Q: The target is a DUF2493 domain-containing protein from Actinomycetes, possibly a single domain of it: MTQPYRILVTGSRDWPDMDRLYAVLATAVYQHLPAVIVHGACPNGADAQAAWWIRMHGKTLGVTEERHPANWRPGGQLDRAAGFRRNAEMVNLGADICHAFIHNGSRGATHTADLAEKAGIPVHRWTT

The starting design is an antibody Fv: VH: EVQLVQSGAEVKKPGASVKVSCKASGYTANYLHYHWVRQAPGQGLEWIGGIRPSNGYTVYRRKFQGRVTMTADTSTSTVYMELSSLRSEDTAVYYCARRERYNNAFVWGQGTLVTVSS VL: DVQVTQSPSSLSASVGDRVTITCRSSQSINSLYVVPYISWYLHKPGKAPQLLIYEVSKRASGVPDRFSGSGSGTDFTLTISSLQPEDFATYYCMQRDLNILTFGQGTKVEIK

Here is the predicted structure of the unmutated complex.
């Protein structure tokens, strides 16, 4: 049974270079199939761009998506740290590689990349 | 989910080395850390360290730094722990353990008794 | 280094008793960089540790309802609501922080 290669994607909600992200994902998938792209399911930025890329190319390439949306209201009250906790949970699930798309030192993307590095996951940081 | 089967019991003299194996079957996620834990007679569970098979990344408890080496062979889905310069207090049952893929429940091997005696 | 302290170190109890074991982590879980996962194990000599509770309060498959876990922050509890003969064993809490595991020193539950 072939285990899918796990690609953790984290990035800024305002990541501006979509073409760079698409090229990085295509290269990573080409090197390792089948693959799963793991991301935080944010509606904007790197997560959204990755989700769109998977929707367009995933069936043809043998790429699947694993989504981890944050629980912003775990007891009905807004939890402003929910995104950071979701990011930590993603890292704790493990991945073969992490690609972090960091615009202007994004705190969320930087946090996830730092945790992945501490966990021994190879990390590639892409900055703008 | 993953199943972990360890190598058999070992008897060693002080100063020798021992290498214990742990073979994974089922879902062998090489991106997850495999851990080694021991229990000496009359003592609690003691974490020794872990290895991430996909890239060989290791973390060892400071107490064992310099005496322990962990390796992985992804082609056989096997991880190894080698403990050198054995002493009588290294007599213990040695376990390998790994987290399940989608939760924080751990799966354990059956244990390997290592006896260090003159 | 993270330390995990169990209390008590040992206890004597009778079948049917309610038993409570506590586990305290030296590491604060309020940090955005720390996500301590707490598990509870039952361990008998010659056997692999048996998982009872993971992620603080989730019962492992096949574990009876008499076992429950709770806690938050640095303080966590395993409760056995009605001790059975097979429950006389040593119990360990374990904290996982990324790729590091830390065990409590153990709590031996003996028959009175």
């Amino acid at each position: 049974m072939t285990q899918p290669y796990r690609i953790l994607v984290t990035g800024s909600r305002d990541w501006p270079d979509m073409d760079r992200l698409y090229a990085v994902l295509a290269t990573a998938v080409y090197q390792h199939l089948p693959a799963v792209i793991v991301h935080g399911a944010c509606p904007n930025g790197a997560d959204a761009q990755a989700a769109w890329w998977i929707r367009m190319h995933g069936k043809t390439l043998g790429v699947t998506e694993e989504r981890h949306p944050a629980n912003w209201r775990p007891g009905g009250q807004l939890d402003r740290a929910a995104g950071f906790r979701r990011n930590a949970e993603m890292v704790n699930l493990g991945a073969d590689i992490c690609h972090a798309f960091i615009h202007n030192g994004s705190r969320g993307a930087t946090h996830t990349a730092d945790l992945a590095e501490k966990a021994g996951i190879p990390v590639h940081r892409w900055t703008t | 989910e993953v199943q972990l089967v360890q190598s058999g019991a070992e008897v060693k003299k002080p100063g020798a080395s021992v290498k214990v194996s742990c073979k994974a079957s089922g879902y062998t996620a090489n991106y997850l850390h495999y851990h080694w834990v021991r229990q000496a007679p009359g003592q609690g569970l003691e974490w020794i360290g872990g290895i991430r098979p996909s890239n060989g990344y290791t973390v060892y408890r400071r107490k064992f730094q310099g005496r322990v080496t962990m390796t992985a062979d992804t082609s056989t889905s096997t991880v190894y722990m080698e403990l050198s310069s054995l002493r009588s207090e290294d007599t213990a049952v040695y376990y390998c353990a790994r987290r399940e893929r989608y939760n924080n429940a751990f799966v354990w091997g059956q244990g390997t008794l290592v006896t260090v005696s003159s | 280094d993270v330390q995990v302290t169990q209390s008590p170190s040992s206890l004597s109890a009778s079948v049917g008793d309610r038993v409570t074991i506590t586990c305290r982590s030296s590491q604060s879980i309020n940090s955005l960089y720390v996500v301590p996962y707490i598990s509870w194990y039952l361990h008998k000599p010659g056997k692999a540790p048996q998982l009872l509770i993971y992620e603080v309060s989730k019962r492992a498959s096949g574990v009876p309802d008499r076992f429950s876990g709770s806690g938050s922050g640095t303080d966590f509890t395993l409760t056995i609501s009605s001790l059975q003969p097979e429950d006389f064993a040593t119990y360990y809490c374990m904290q996982r922080d990324l790729n590091i595991l830390t065990f409590g020193q153990g709590t031996k539950v003996e028959i009175k």

How does it sit on the target?

A: With the heavy chain (HC) and light chain (LC) each numbered sequentially, HC mostly covers target loops, at the N terminus, Gly94 to Asp96 and Gly120, often through hydrogen bonds to backbone. LC lies against the target helices bearing Ala88, Asn92, His111, Leu115 and Lys118. All structures and binding changes here are computed, not measured.

Q: Consider LC Leu32Gly in CDR-L1. Does it raise, lower, or preserve binding?

A: It lowers predicted binding sharply. The leucine's backbone hydrogen-bonds to target His111, and with glycine no reliable complex emerges. Glycine has the same backbone groups, so the trouble may be a looser loop or the missing side chain.

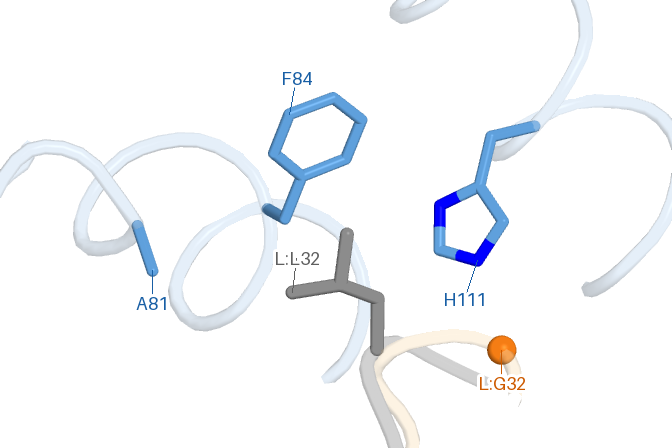
LC Leu32Gly, with the old side chain in gray, the new residue in orange, and target Ala81, Phe84 and His111 in blue. The close-ups each come from a single predicted structure, whose polar contacts are dashed; some don't hold up in repeat predictions, and the text doesn't count them.

Q: Which direction does binding move with HC Arg99Ala in CDR-H3?

A: Steeply downward, in the prediction. The arginine hydrogen-bonds to the backbone of target Asn92 and Leu93 and rests against Leu93. Alanine has neither the reach nor the donor groups, which probably explains why this design has no dependable placement.

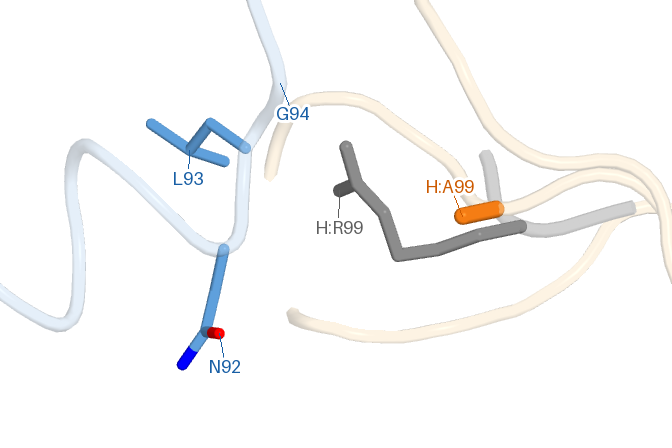
HC Arg99Ala beside target Asn92, Leu93 and Gly94.

Q: Good or bad for binding: HC Tyr27His in CDR-H1?

A: Very bad, as modelled. Tyrosine lies against target Met1 and Gln3, whereas histidine leaves the docking uncertain. The smaller, more polar ring may cover the target's N terminus less well.

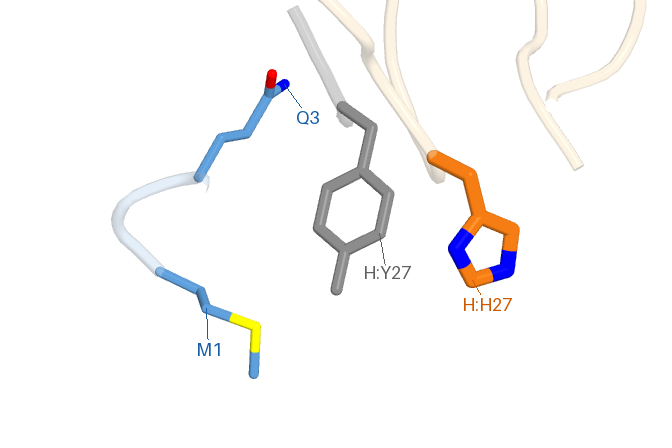
HC Tyr27His with target Met1 and Gln3.

Q: Does LC Tyr33Leu in CDR-L1 raise, lower, or preserve binding?

A: It lowers computed binding greatly. The ring packs against target His111 and Leu115, and with leucine the antibody finds no convincing position. This helical surface may need a broad, flat side chain.

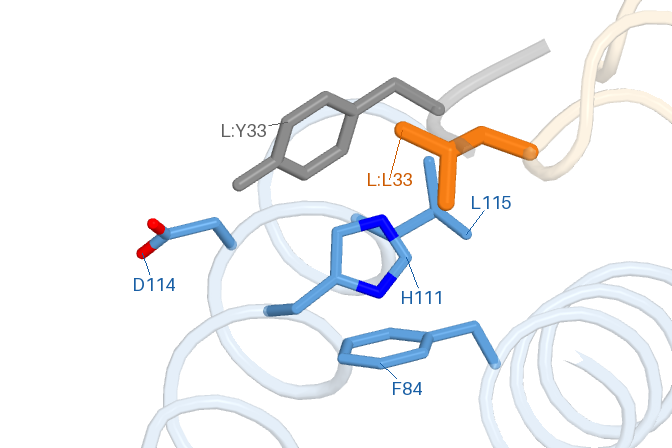
LC Tyr33Leu near target Phe84, His111, Asp114 and Leu115.

Q: Which way does binding go with LC Asn99Gly in CDR-L3?

A: Far downward, by prediction. Asparagine only grazes target Lys118 and Ala119, yet the glycine design cannot be placed reliably. Such light contact doesn't explain the loss, though added loop flexibility might.

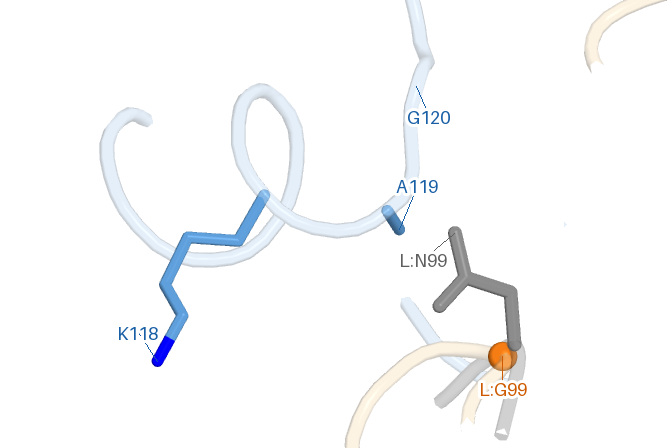
LC Asn99Gly with target Lys118, Ala119 and Gly120.

Q: Is HC Tyr57Phe in CDR-H2 good or bad for binding?

A: Good, in the prediction, and it becomes the best design so far. Either ring rests on target Gly120. HC Arg52 now packs there too, while HC Arg99 loses its hydrogen bond to the target's Asn92 backbone. Glycine leaves its backbone open to close packing, and removing the hydroxyl may let CDR-H2 settle against it.

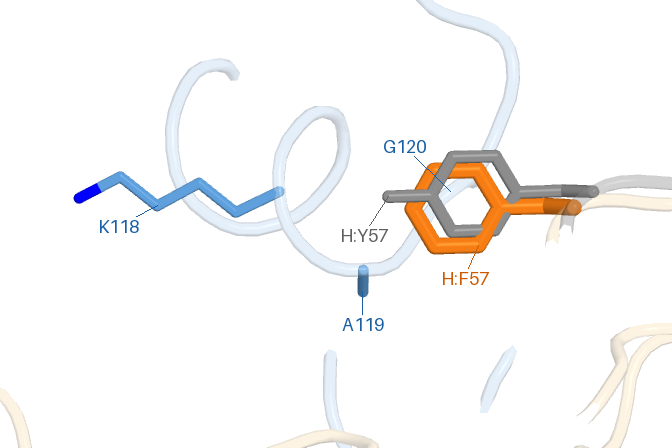
HC Tyr57Phe beside target Lys118, Ala119 and Gly120.

Q: With HC Phe57 carried forward, consider LC Leu32Gly again. What happens to binding?

A: Predicted binding falls. Here leucine packs against target Ala81 and Phe84, while glycine merely brushes Arg85. HC Arg99 regains its bond to target Asn92, but LC Val35 comes off target Ala88 and Glu89, and HC Tyr27 off Met1. The leucine seems to help seat CDR-L1 on the helix.

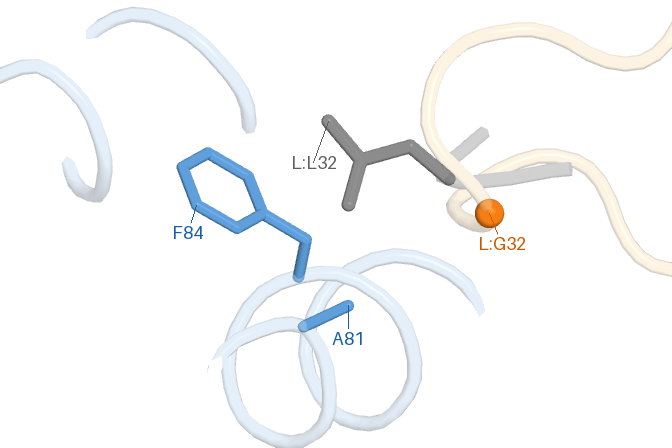
LC Leu32Gly with target Ala81 and Phe84.

Q: Which direction does binding move with LC Arg96Leu in CDR-L3?

A: Nowhere much; the prediction stays about flat, so arginine remains. It hydrogen-bonds to the side chain and backbone of target Asn92, whereas leucine makes no lasting contact. HC contacts with target Leu93, Asp96 and Gly120 also slip. New bonds to target backbone, from HC Arg99 to Asn92 and LC Asn99 to Lys118, may compensate.

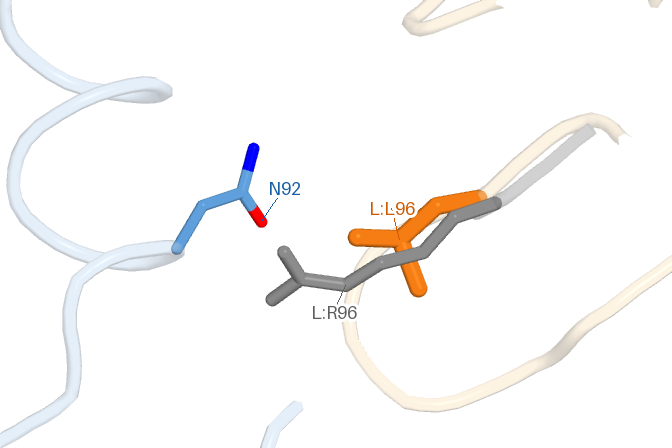
LC Arg96Leu beside target Asn92.

Q: Good or bad: LC Val35Ala in CDR-L1?

A: Very bad for predicted binding. Valine sits against target Ala88 and Glu89, and alanine yields no trustworthy complex. A lone methyl group probably cannot fill the space against this helix.

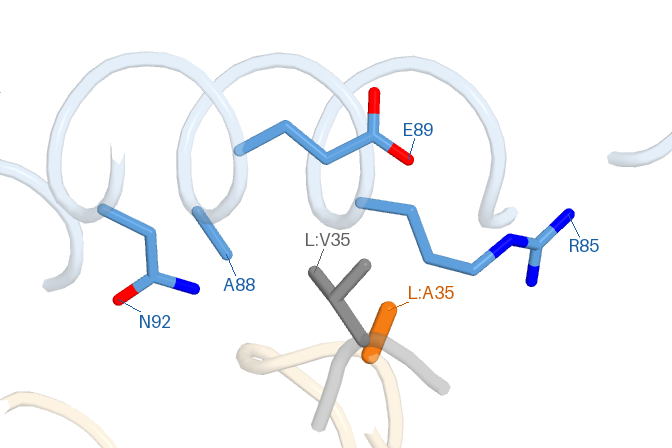
LC Val35Ala near target Arg85, Ala88, Glu89 and Asn92.

Q: Take LC Tyr37Met in the same loop. Does binding rise, fall, or hold?

A: It falls a long way, as computed. Tyrosine leans on target Asn92, and with methionine the arrangement becomes uncertain. A flexible chain may be a poor substitute for a rigid ring with a polar tip.

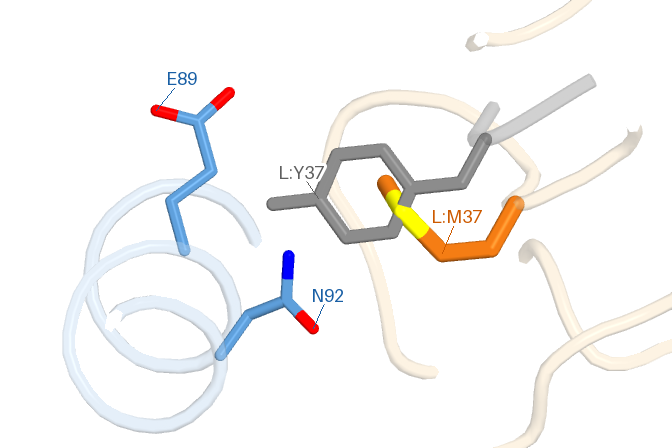
LC Tyr37Met with target Glu89 and Asn92.

Q: Where does binding move with HC Tyr31Arg in CDR-H1?

A: Sharply downward, in the model. Tyrosine spreads over target Arg6, Gly94, Ala95 and Asp96. Arginine forms a salt bridge with Asp96 and a hydrogen bond to Gln3, and contacts appear elsewhere with target Glu89, Leu115 and Ala119. However, HC Arg99 loses its bond to the target's Leu93 backbone, and some packing at target Met1 and Gly120 goes. Those losses, and perhaps positive charge near Arg6, seem to outweigh the salt bridge.

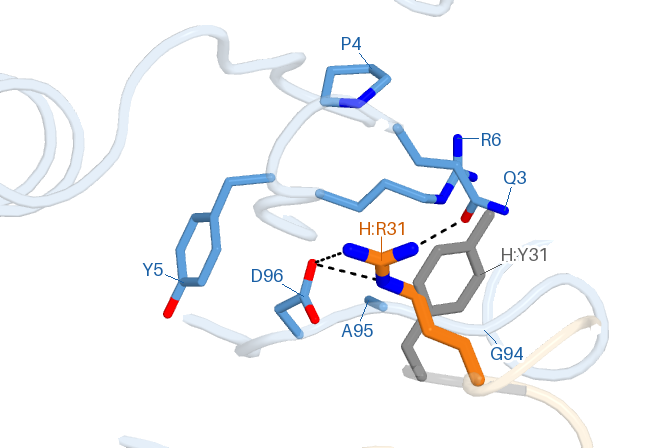
HC Tyr31Arg among target Gln3, Arg6, Gly94, Ala95 and Asp96.

Q: Good or bad for binding: LC Val34Thr in CDR-L1?

A: Good, by prediction, and it joins HC Phe57 in the best design so far. Valine has no persistent target contact, threonine just skims target Ala88, and LC Arg96 loses its bond to the target's Asn92 backbone. These contacts don't account for the gain. A polar side chain of similar shape may simply suit the loop.

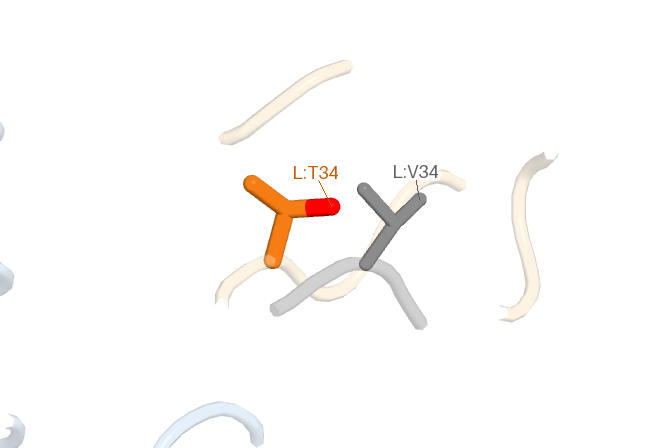
LC Val34Thr, with no target residue near enough to draw.

Q: On that design, does LC Leu32Met raise, lower, or preserve binding?

A: It roughly preserves predicted binding, and leucine stays. Leucine now only brushes target Phe84, Arg85 and His111. Methionine packs against target Leu115, and the LC Thr34 backbone gains a hydrogen bond to target Glu89. Set beside glycine, this suggests that hydrophobic bulk matters more here than exact shape.

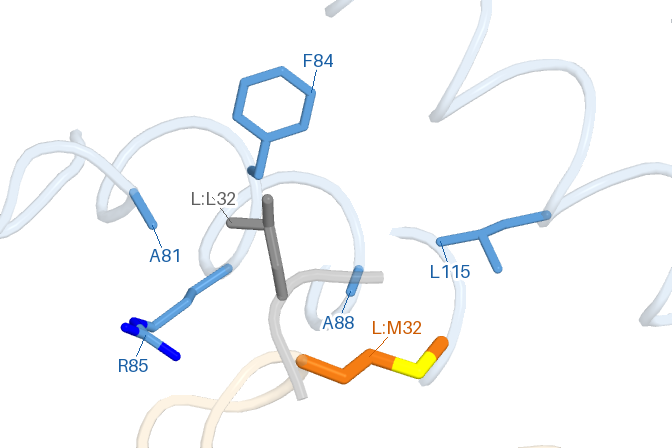
LC Leu32Met near target Ala81, Phe84, Arg85, Ala88 and Leu115.

Q: Which direction does binding take with LC Val35Phe?

A: Far downward, as modelled. Valine lightly touches target Arg85 in this design, and phenylalanine leaves no well-defined complex. Since alanine also fares badly, the position appears to need something about valine's size.

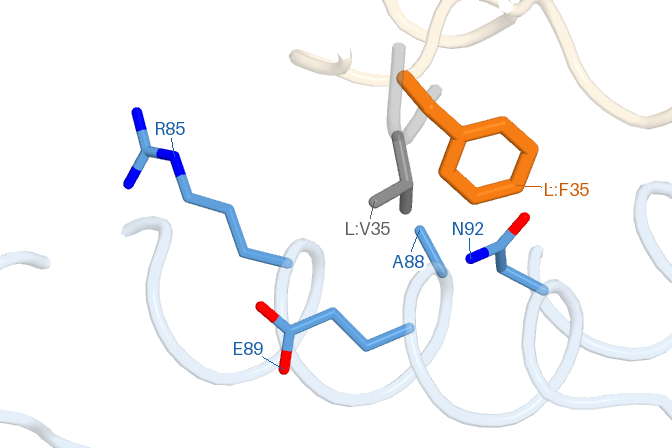
LC Val35Phe with target Arg85, Ala88, Glu89 and Asn92.

Q: Is LC Arg96Tyr good or bad?

A: Very bad for computed binding. Arginine hydrogen-bonds to target Asn92, which tyrosine hardly reaches. HC Arg99 loses its bond to the target's Leu93 backbone, although LC Asn99 gains one to the Ala119 backbone. Leucine is tolerated in an earlier design, so the bulky ring is a likelier cause than the lost charge.

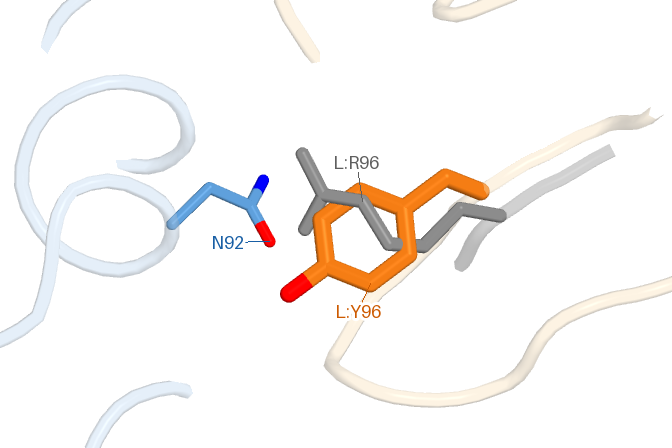
LC Arg96Tyr beside target Asn92.

Q: Consider HC Tyr31Leu. Does binding rise, fall, or hold?

A: It falls steeply, in the prediction. Leucine keeps tyrosine's contact with target Arg6 and Asp96 but not with Gly94 and Ala95. HC Arg52 loses its bond to the target's Asp96 backbone, and HC Arg99 shifts from target Leu93 to Asn92. HC Tyr102 moves onto Leu93, and HC Arg101 nears the like-charged Arg6. A weaker hold on the target loop is a plausible cause.

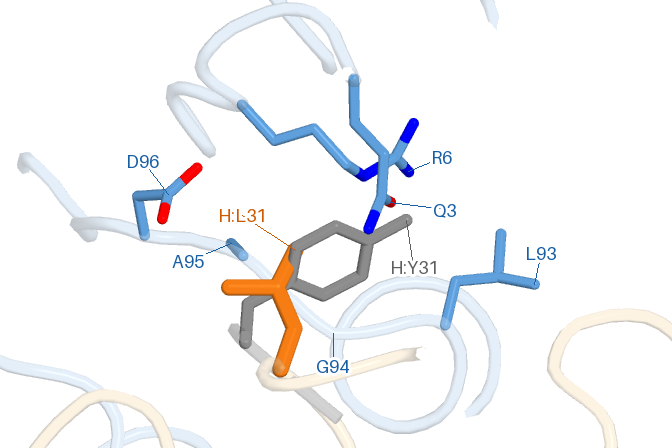
HC Tyr31Leu among target Arg6, Leu93, Gly94, Ala95 and Asp96.

Q: Which way does binding move with HC Tyr31Asp?

A: Upward, as predicted, making this the best design so far. Aspartate gives up tyrosine's contact with target Arg6 and Gly94, but still packs against Ala95 and Asp96 and adds a hydrogen bond to the Ala95 backbone. HC Arg101 takes over from HC Arg99 in bonding to the target's Leu93 backbone and packs against Arg6. These backbone bonds, which neither the arginine nor the leucine design gains, may outweigh the like charges now close to target Asp96 and Arg6.

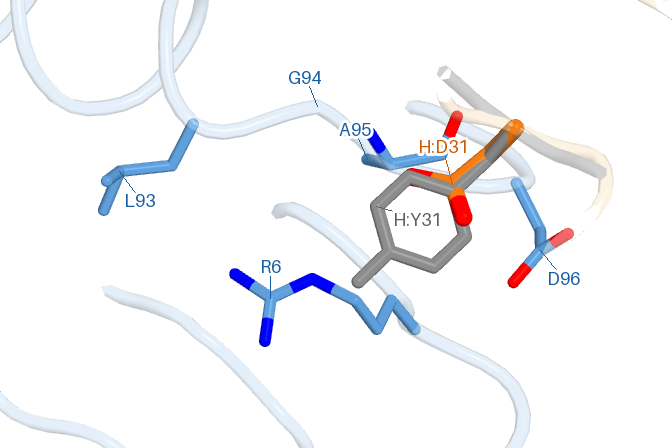
HC Tyr31Asp among target Arg6, Leu93, Gly94, Ala95 and Asp96.

Q: Which design ranks best overall?

A: The one carrying HC Tyr31Asp, HC Tyr57Phe and LC Val34Thr. It has a confidently modelled interface and is predicted to bind far better than the start: VH: EVQLVQSGAEVKKPGASVKVSCKASGYTANDLHYHWVRQAPGQGLEWIGGIRPSNGFTVYRRKFQGRVTMTADTSTSTVYMELSSLRSEDTAVYYCARRERYNNAFVWGQGTLVTVSS VL: DVQVTQSPSSLSASVGDRVTITCRSSQSINSLYTVPYISWYLHKPGKAPQLLIYEVSKRASGVPDRFSGSGSGTDFTLTISSLQPEDFATYYCMQRDLNILTFGQGTKVEIK

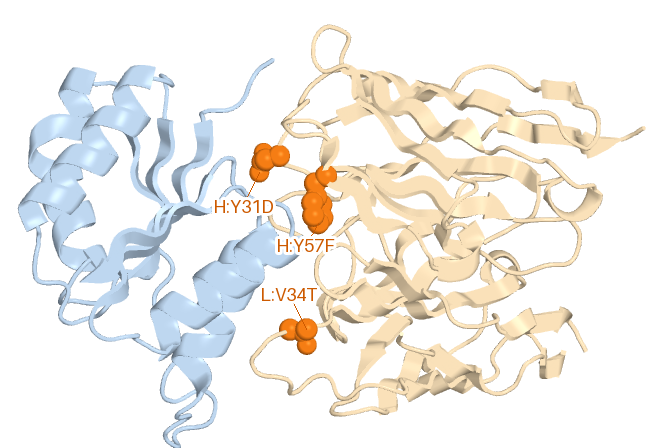
The whole final complex, with the target pale blue, the binder pale orange and the side chains that differ from the start as orange spheres.

Q: What does this target want from a binder?

A: The predictions favor hydrogen bonds to backbone where the target's helices run into loops. HC Asp31, Arg52, Arg99 and Arg101 hold target Asn92 to Asp96, while HC His33, Arg52 and Asn55 hold Ala119 and Gly120. HC Tyr102 adds bonds to target Arg6 and Glu66. Aspartate is the favored residue at HC 31, and a ring without a hydroxyl at HC 57.

Along the helices, they favor well-fitted packing: tyrosines at LC 33 and 37, valine at LC 35, and leucine or methionine at LC 32, with threonine alongside at LC 34. LC 96 accepts arginine or leucine.

They disfavor glycine at LC 32 or 99, alanine or phenylalanine at LC 35, tyrosine at LC 96, histidine at HC 27 and alanine at HC 99. At HC 31 they disfavor both leucine and arginine, even though arginine offers a salt bridge.